# Recognizing a Mixed Helix-and-Loop Surface: A Nanobody against a DUF1652 Protein

The target is a DUF1652 domain-containing protein from Pseudomonadaceae. The binder is a nanobody, a single antibody domain of 112 residues.

Target sequence: MKSLRLPEAFNAIRAYFSPLHFYAAMDSPSTITVTIRDEAGVSCTLDGIPCATSLSHAELFQLIRTVEVHLEAANPGLMDQLARPRMQFDGKKLS

Starting nanobody sequence: EVQLVESGGGLVQAGGSLRLSCVASGITIEDQLMAWYRQPPGNERDWVATIVGDLVLYADSVKGRFTVSRDNAKNTLYLQMNSLEPEDTATYYCWDYHYDIWGQGTLVTVSS

The two are predicted to dock like this:
């Protein structure tokens, strides 16, 4: 059941990536462009991230995971600034 | 070792209240994305609520009746359940996003 509208989902994602700044907008009917930026102005922009205009809770967590994976690949230094430990993938650990 | 342990379940009459606890060990929950789920007898596990920072999201079926909070000093996540209905009967689980771990669950039975 899709239970979240996109603005609500973005609020949760913004809270998750705090203290980094999170910005997102639809770049197609089914994808978003995401920008993550720190206080120093270091930023990373990720295009074409799959995202519907309403989401289930499972889809919200999948979206967060997708952004994390792309950000870790593109700029791991930004991921180091999260208040929480780095994402541990099932059966594997990231140092 | 990272572990979540739920407690506080039991038998309650419709209209009653219960508070569930999820005590974490091996991690500090203060900044974690965490959720409550429930599994009604013979059914799939359903999402109940998610907490991230100061934001809590609720499933429509529990909004206004259930409240999530956390006590960082006790490393415990709470689910306050008010105005309970027989349809709330389920085993309730807490879940941590980062470690992808579940507690063992605590059974809530709401009698009519």
């Amino acid at each position: 059941m899709k239970s979240l509208r996109l603005p609500e989902a973005f609020n949760a994602i913004r809270a998750y990536f705090s203290p980094l700044h999170f910005y997102a907008a639809m770049d197609s009917p089914s994808t978003i462009t995401v920008t993550i930026r720190d206080e120093a102005g270091v930023s990373c922009t990720l295009d074409g991230i799959p995202c519907a205009t309403s989401l289930s809770h499972a889809e919200l967590f999948q979206l967060i995971r997708t952004v994390e994976v792309h950000l870790e690949a593109a700029n791991p230094g930004l991921m180091d600034q999260l208040a929480r430990p780095r994402m541990q993938f099932d059966g594997k650990k990231l140092s | 070792e990272v572990q979540l342990v739920e407690s506080g379940g039991g038998l309650v009459q419709a209209g009653g209240s219960l508070r569930l606890s999820c005590v974490a060990s091996g991690i500090t929950i203060e900044d974690q994305l965490m959720a409550w789920y429930r599994q009604p007898p013979g059914n799939e596990r359903d999402w109940v609520a998610t907490i991230v920072g100061d934001l809590v999201l609720y499933a429509d079926s529990v909004k206004g009746r259930f409240t999530v909070s956390r006590d960082n000093a006790k490393n415990t996540l709470y689910l306050q359940m008010n105005s309970l209905e027989p349809e709330d009967t389920a085993t309730y689980y807490c879940w941590d996003y980062h470690y992808d771990i579940w507690g063992q669950g605590t059974l809530v039975t709401v009698s009519s």

Residues are numbered sequentially along each chain as shown, not by an antibody scheme. None of the binders described here has been made or tested; the structures and the effects on binding are all computed.

The site on the target combines helical surface with loops. One helical stretch offers N11, A12, A15 and Y16, a mostly small and nonpolar strip ending in an aromatic ring. Another offers H57, F61, I64, R65 and E68, where greasy side chains sit beside charged ones. Loop residues L4, R84, P85 and M87 complete the surface.

In the starting model, the nanobody's CDR2 covers the small strip: V52 lies against A12, A15 and Y16, L55 against N11 and A12, and L57 against L4. L33 in CDR1 and W95 in CDR3 meet F61, as does T50 in CDR2. Y97 in CDR3 reaches furthest among the mixed residues, touching Y16, I64, E68 and M87 and hydrogen-bonding to E68 and to the backbone of R65. H98 bonds to Y16 and to the backbone of P85, Y99 rests on P85, and the backbone of D31 bonds to R84. The framework residues Y37 and W47 both contact H57.

Each mutant below is built on the incumbent, the best design so far.

## 1. V52I

What the V52I mutant does to binding, relative to the incumbent, is predicted to be a reduction. V52 sits in CDR2 against the target's A12, A15 and Y16, and I52 touches the same three residues. The substitution keeps the nonpolar character and adds one carbon, so the contacts themselves do not explain the loss. A slightly tight fit against this strip is a possible reason. V52 stays.

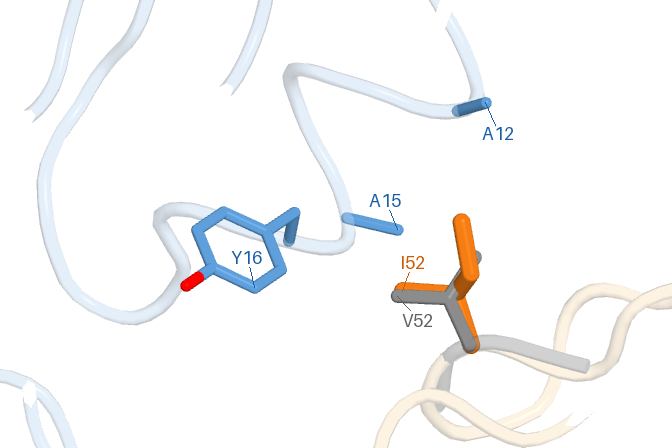
Close-up of V52I, with target residues A12, A15 and Y16. Each close-up shows one of several predicted models, with close polar atoms joined by dashes; the description keeps to bonds found in a majority of the models.

## 2. Y97H

What happens to binding with Y97H is that it is predicted to go down sharply. In the incumbent, the CDR3 residue Y97 contacts the target's Y16, I64, E68 and M87, with hydrogen bonds to E68 and to the backbone of R65. With H97 the model yields no reliable placement, so no replacement contacts can be read. Histidine has a smaller, more polar ring, which probably covers this mixed patch less well. Y97 is retained.

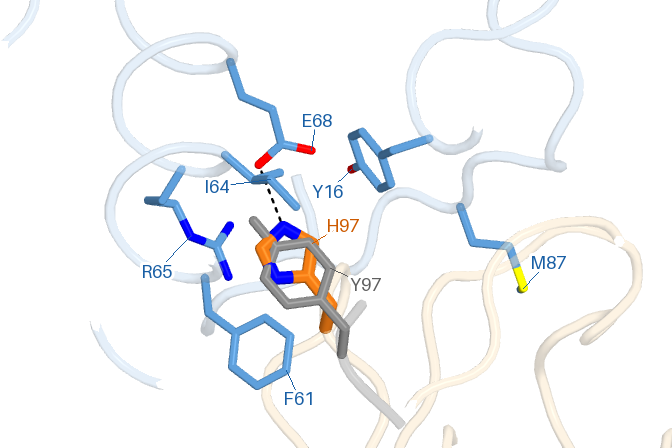
Close-up of Y97H, with target residues Y16, F61, I64, R65, E68 and M87.

## 3. L55V

The affinity conferred by L55V is predicted to exceed that of the incumbent. In CDR2, L55 lies against the target's N11 and A12; V55 keeps both and adds A15. Nearby, L57 gains contact with E8 and A12, and the binder's K63 forms a salt bridge with E8. One contact goes the other way: Y97 loses its hydrogen bond to the backbone of R65. The shorter side chain may simply let CDR2 sit better on this alanine-lined strip. V55 is carried forward in the new incumbent.

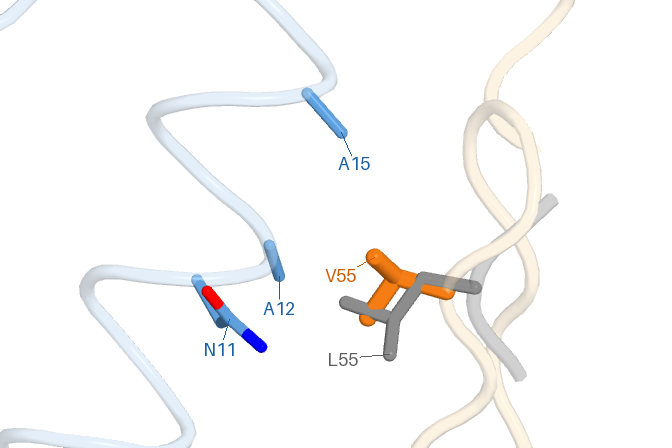
Close-up of L55V, with target residues N11, A12 and A15.

## 4. L33S

Against the incumbent, L33S is predicted to leave a far poorer binder. L33, in CDR1, rests on the target's Y16 and F61. S33 keeps only F61, the pose shifts, and Y97 loses its contact with I64. Serine is small and polar, so it likely gives up much of the nonpolar cover that leucine provides between the two aromatic rings. The incumbent keeps L33.

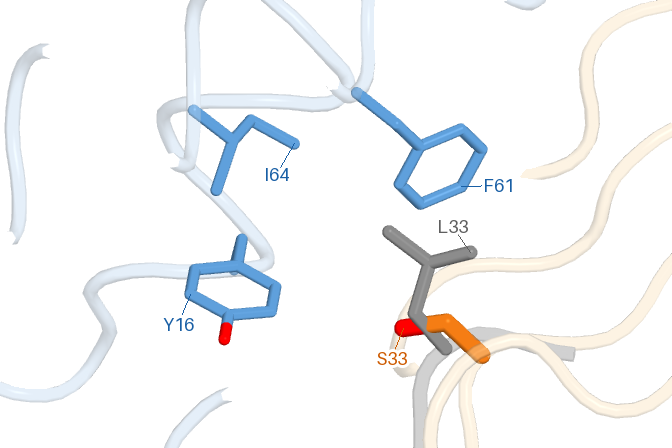
Close-up of L33S, with target residues Y16, F61 and I64.

## 5. H98N

Under the H98N mutant, interaction with the target is predicted to be favoured. In the incumbent, the CDR3 residue H98 hydrogen-bonds to the target's Y16 and also lies against Y16 and R84. N98 keeps the bond to Y16, gives up the packing, and bonds to the backbone of P85. A compact side chain that can still hydrogen-bond may suit this polar corner better than a ring does. N98 joins V55 in the new incumbent.

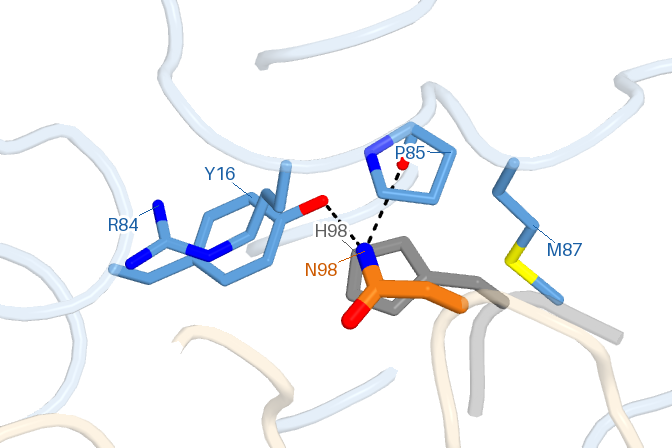
Close-up of H98N, with target residues Y16, R84, P85 and M87.

## 6. D100G

What the D100G mutant does to binding, relative to the incumbent, is predicted to be a severe reduction. D100, near the end of CDR3, has no steady contact with the target, and G100 makes only a marginal one with K92. The visible change is elsewhere: the backbone of D31 loses its hydrogen bond to R84. That alone hardly accounts for so large a drop. Glycine makes a backbone more flexible, so a less settled CDR3 is one possibility. D100 remains.

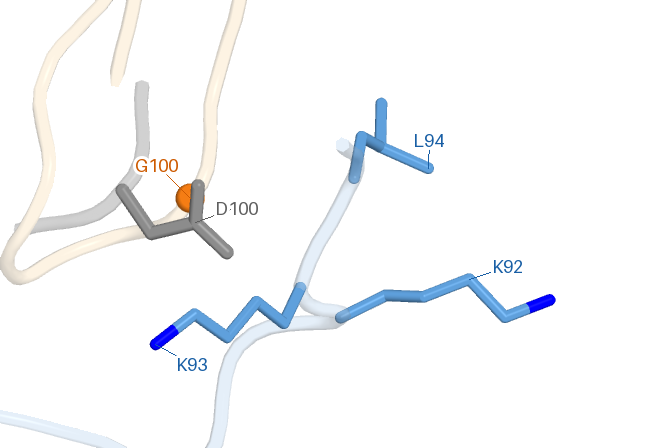
Close-up of D100G, with target residues K92, K93 and L94.

## 7. L33M

What happens to binding with L33M is that it is expected to fall steeply. L33 still bridges the target's Y16 and F61 in the incumbent. The M33 model gives no dependable placement, so its contacts are unknown. Methionine is nonpolar too, which suggests that greasiness alone does not satisfy this position; its longer, more flexible chain may fit poorly. L33 stays in place.

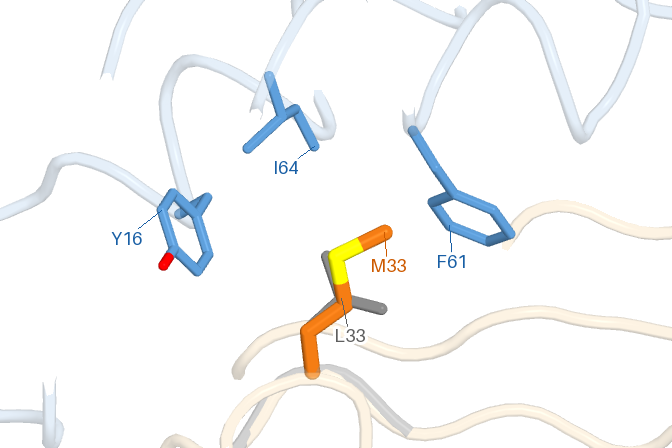
Close-up of L33M, laid onto the earlier design's pose, with target residues Y16, F61 and I64.

## 8. Y97H

The affinity conferred by Y97H, now in the background of V55 and N98, is predicted to trail far behind that of the incumbent. Here Y97 contacts the target's Y16, F61, I64 and M87 and hydrogen-bonds to E68. H97 can be placed this time, but it keeps only Y16. The D31 backbone bond to R84 disappears as well. The smaller ring apparently cannot span what tyrosine spans. Y97 is kept.

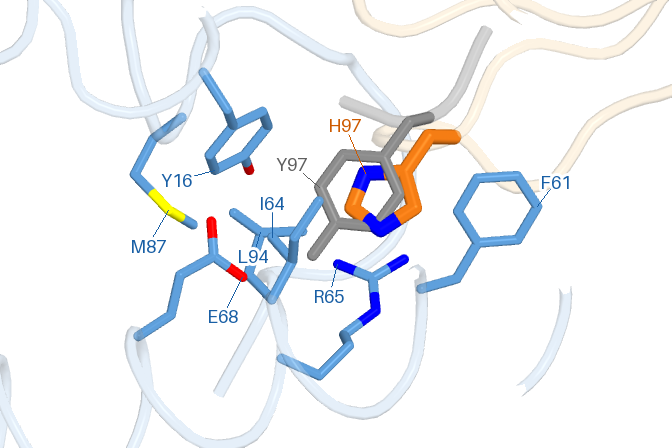
Close-up of Y97H, with target residues Y16, F61, I64, R65, E68, M87 and L94.

## 9. N98Q

Against the incumbent, N98Q is predicted to leave a much poorer binder. N98 bonds to the target's Y16 and to the backbone of P85. Q98 carries the same amide group on a chain one carbon longer, yet the model offers no trustworthy position for it. The chemistry is preserved and the length is not, so reach is the likelier problem. N98 holds its place.

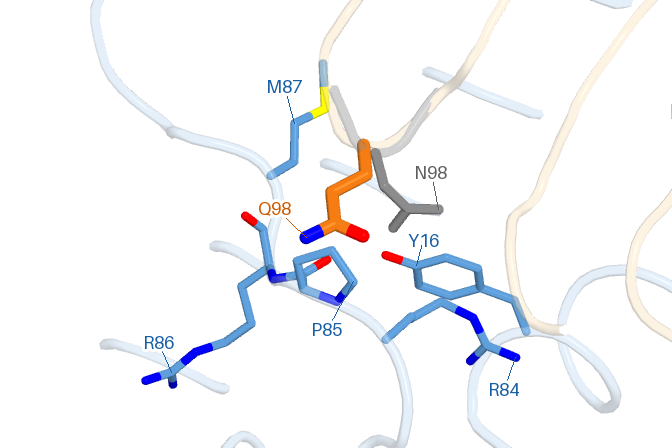
Close-up of N98Q, laid onto the earlier design's pose, with target residues Y16, R84, P85, R86 and M87.

## 10. V52F

Under the V52F mutant, interaction with the target is predicted to be strongly disfavoured. V52 lies against A12, A15 and Y16, and F52 has no reliable modelled placement there. Phenylalanine is nonpolar like valine but much bulkier. Together with V52I, which adds far less bulk, the result is consistent with limited room at this position. V52 is unchanged in the incumbent.

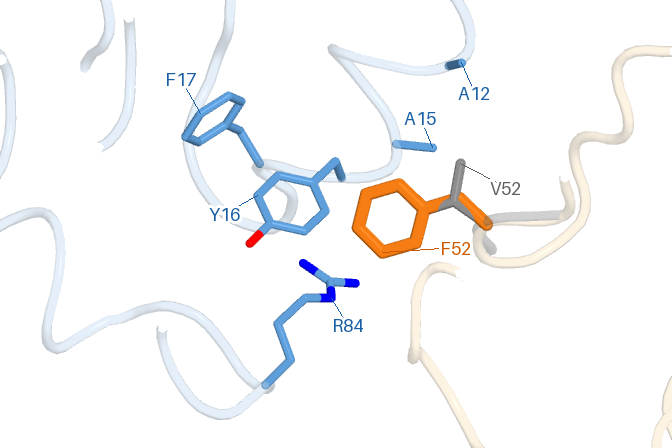
Close-up of V52F, laid onto the earlier design's pose, with target residues A12, A15, Y16, F17 and R84.

## 11. V55M

What the V55M mutant does to binding, relative to the incumbent, is computed to be a large reduction. V55 touches the target's N11, A12 and A15. M55 holds N11 and A12 but loses A15, and the neighbouring L57 loses E8. The longer side chain probably seats less neatly on the strip than compact valine. V55 remains.

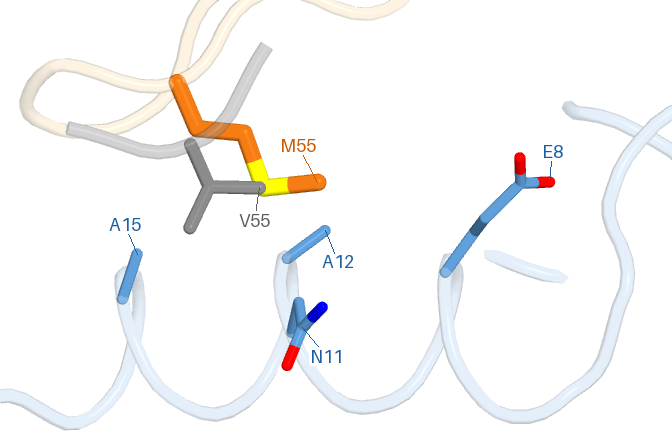
Close-up of V55M, with target residues E8, N11, A12 and A15.

## 12. V55D

What happens to binding with V55D is that it is predicted to go down sharply. The position faces N11 and two alanines, and the model finds no dependable arrangement for D55. A negative charge placed against largely nonpolar surface is likely to be costly, since it gives up water without an evident partner. The incumbent again keeps V55.

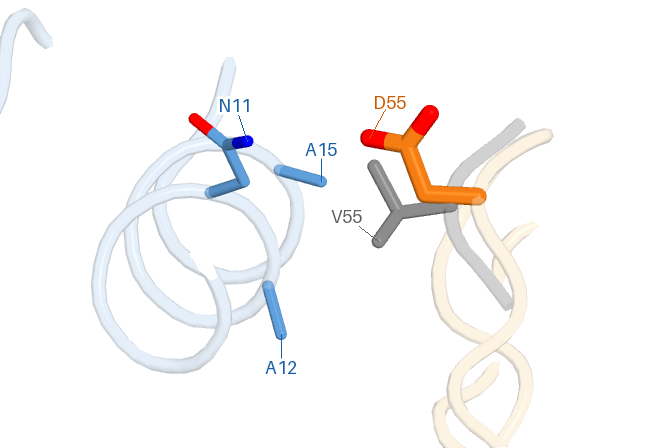
Close-up of V55D, laid onto the earlier design's pose, with target residues N11, A12 and A15.

## 13. V55K

The affinity conferred by V55K is predicted to trail far behind that of the incumbent. Lysine reverses the sign of the charge just tried and adds length, and K55 also lacks a reliable placement beside N11, A12 and A15. The two charged mutants together suggest that charge of either sign is unwelcome here, though lysine's length may contribute. V55 is retained.

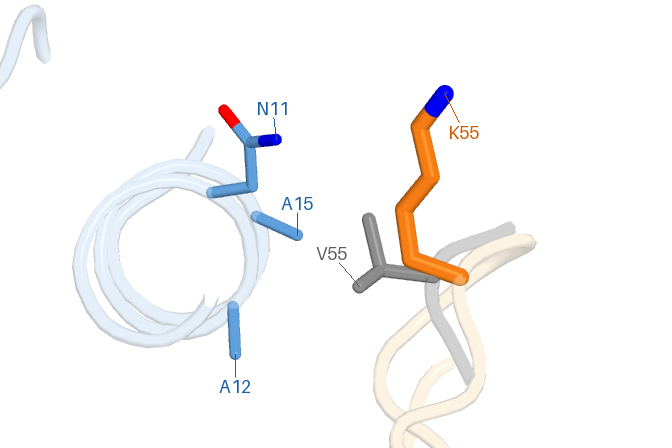
Close-up of V55K, laid onto the earlier design's pose, with target residues N11, A12 and A15.

## 14. Y97N

Against the incumbent, Y97N is predicted to leave a far poorer binder. Y97 contacts Y16, F61, I64 and M87 and bonds to E68 on the target. N97 has no trustworthy modelled position. Asparagine can hydrogen-bond but has no ring, so it probably cannot replace the broad nonpolar contact. Y97 stays.

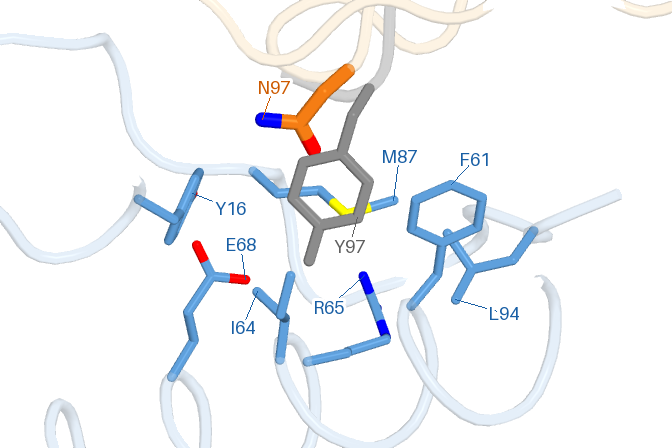
Close-up of Y97N, laid onto the earlier design's pose, with target residues Y16, F61, I64, R65, E68, M87 and L94.

## 15. L57N

Under the L57N mutant, interaction with the target is predicted to be strongly disfavoured. L57, at the end of CDR2, lies against the target's L4, E8 and A12. The model cannot place N57 with any assurance. Exchanging a nonpolar side chain for a polar amide likely forfeits the match with L4 and A12. L57 is kept.

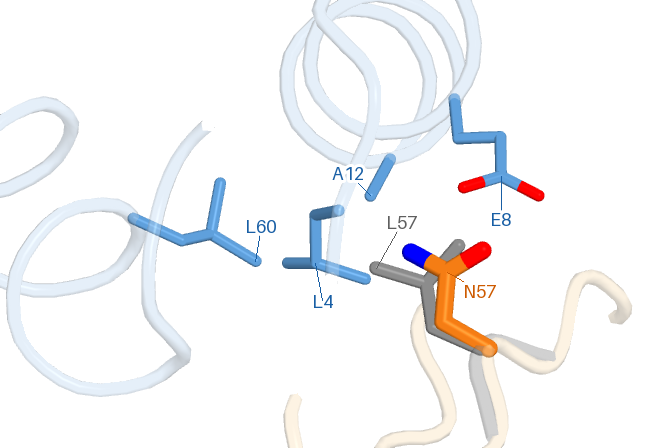
Close-up of L57N, laid onto the earlier design's pose, with target residues L4, E8, A12 and L60.

## 16. D31R

What the D31R mutant does to binding, relative to the incumbent, is predicted to be an improvement. In CDR1, D31 touches the target's A83 while its backbone bonds to R84. R31 keeps that backbone bond, and its side chain adds hydrogen bonds to the backbone of S18, L82 and A83 and packs against R84. There are costs: two positive charges now lie close together, and K63 loses its salt bridge with E8. The long, hydrogen-bonding arginine side chain plausibly outweighs both. R31 is carried forward.

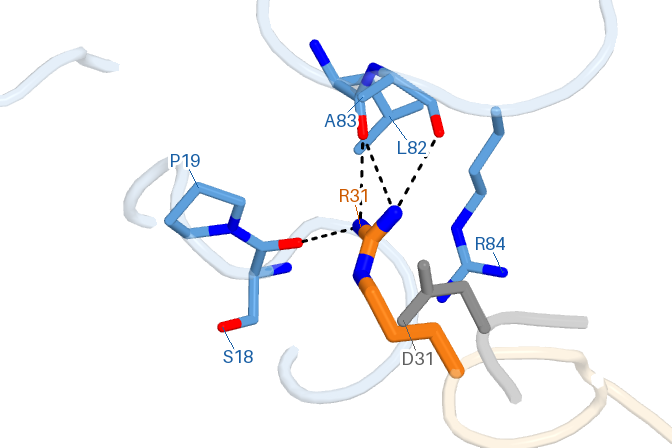
Close-up of D31R, with target residues S18, P19, L82, A83 and R84.

## The final design

The last incumbent is the best design overall. It differs from the start by D31R/L55V/H98N and is predicted to bind far better, with a confidently modelled interface.

Final nanobody sequence: EVQLVESGGGLVQAGGSLRLSCVASGITIERQLMAWYRQPPGNERDWVATIVGDVVLYADSVKGRFTVSRDNAKNTLYLQMNSLEPEDTATYYCWDYNYDIWGQGTLVTVSS

In this model Y97 again hydrogen-bonds to both E68 and the backbone of R65, while N98 bonds to Y16 and lies against P85.

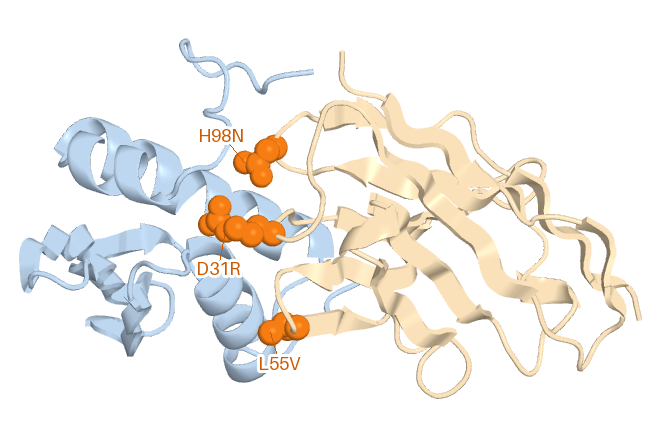
The whole final complex, target pale blue and binder pale orange, with the side chains that differ from the start as orange spheres.

## What this target wants from a binder

The predictions favor a compact, nonpolar CDR2 against the strip of N11, A12 and A15. Valine is the best choice tried at both 52 and 55: isoleucine and phenylalanine lose at 52, while leucine, methionine, aspartate and lysine all fall short at 55. Position 57 favors leucine beside L4 and A12, with polar asparagine the only alternative tried.

Between Y16 and F61, position 33 favors leucine specifically, since neither small, polar serine nor flexible methionine serves. Position 97 favors tyrosine, whose large ring and hydrogen-bonding group together suit a patch that is both greasy and charged; histidine and asparagine each fail to replace it.

At the loops, the predictions favor short, polar asparagine at 98, ahead of histidine and the longer glutamine. At 31 they favor arginine over aspartate, because its side chain can reach exposed backbone, even with R84 close by. D100 is best left alone, although its contacts do not show why. Y37, W47, T50, W95 and Y99 also line the modelled interface, but no substitution tests them here, so their importance remains open.

The things to avoid are added bulk or charge on the alanine strip, and polar replacements where leucine meets nonpolar surface.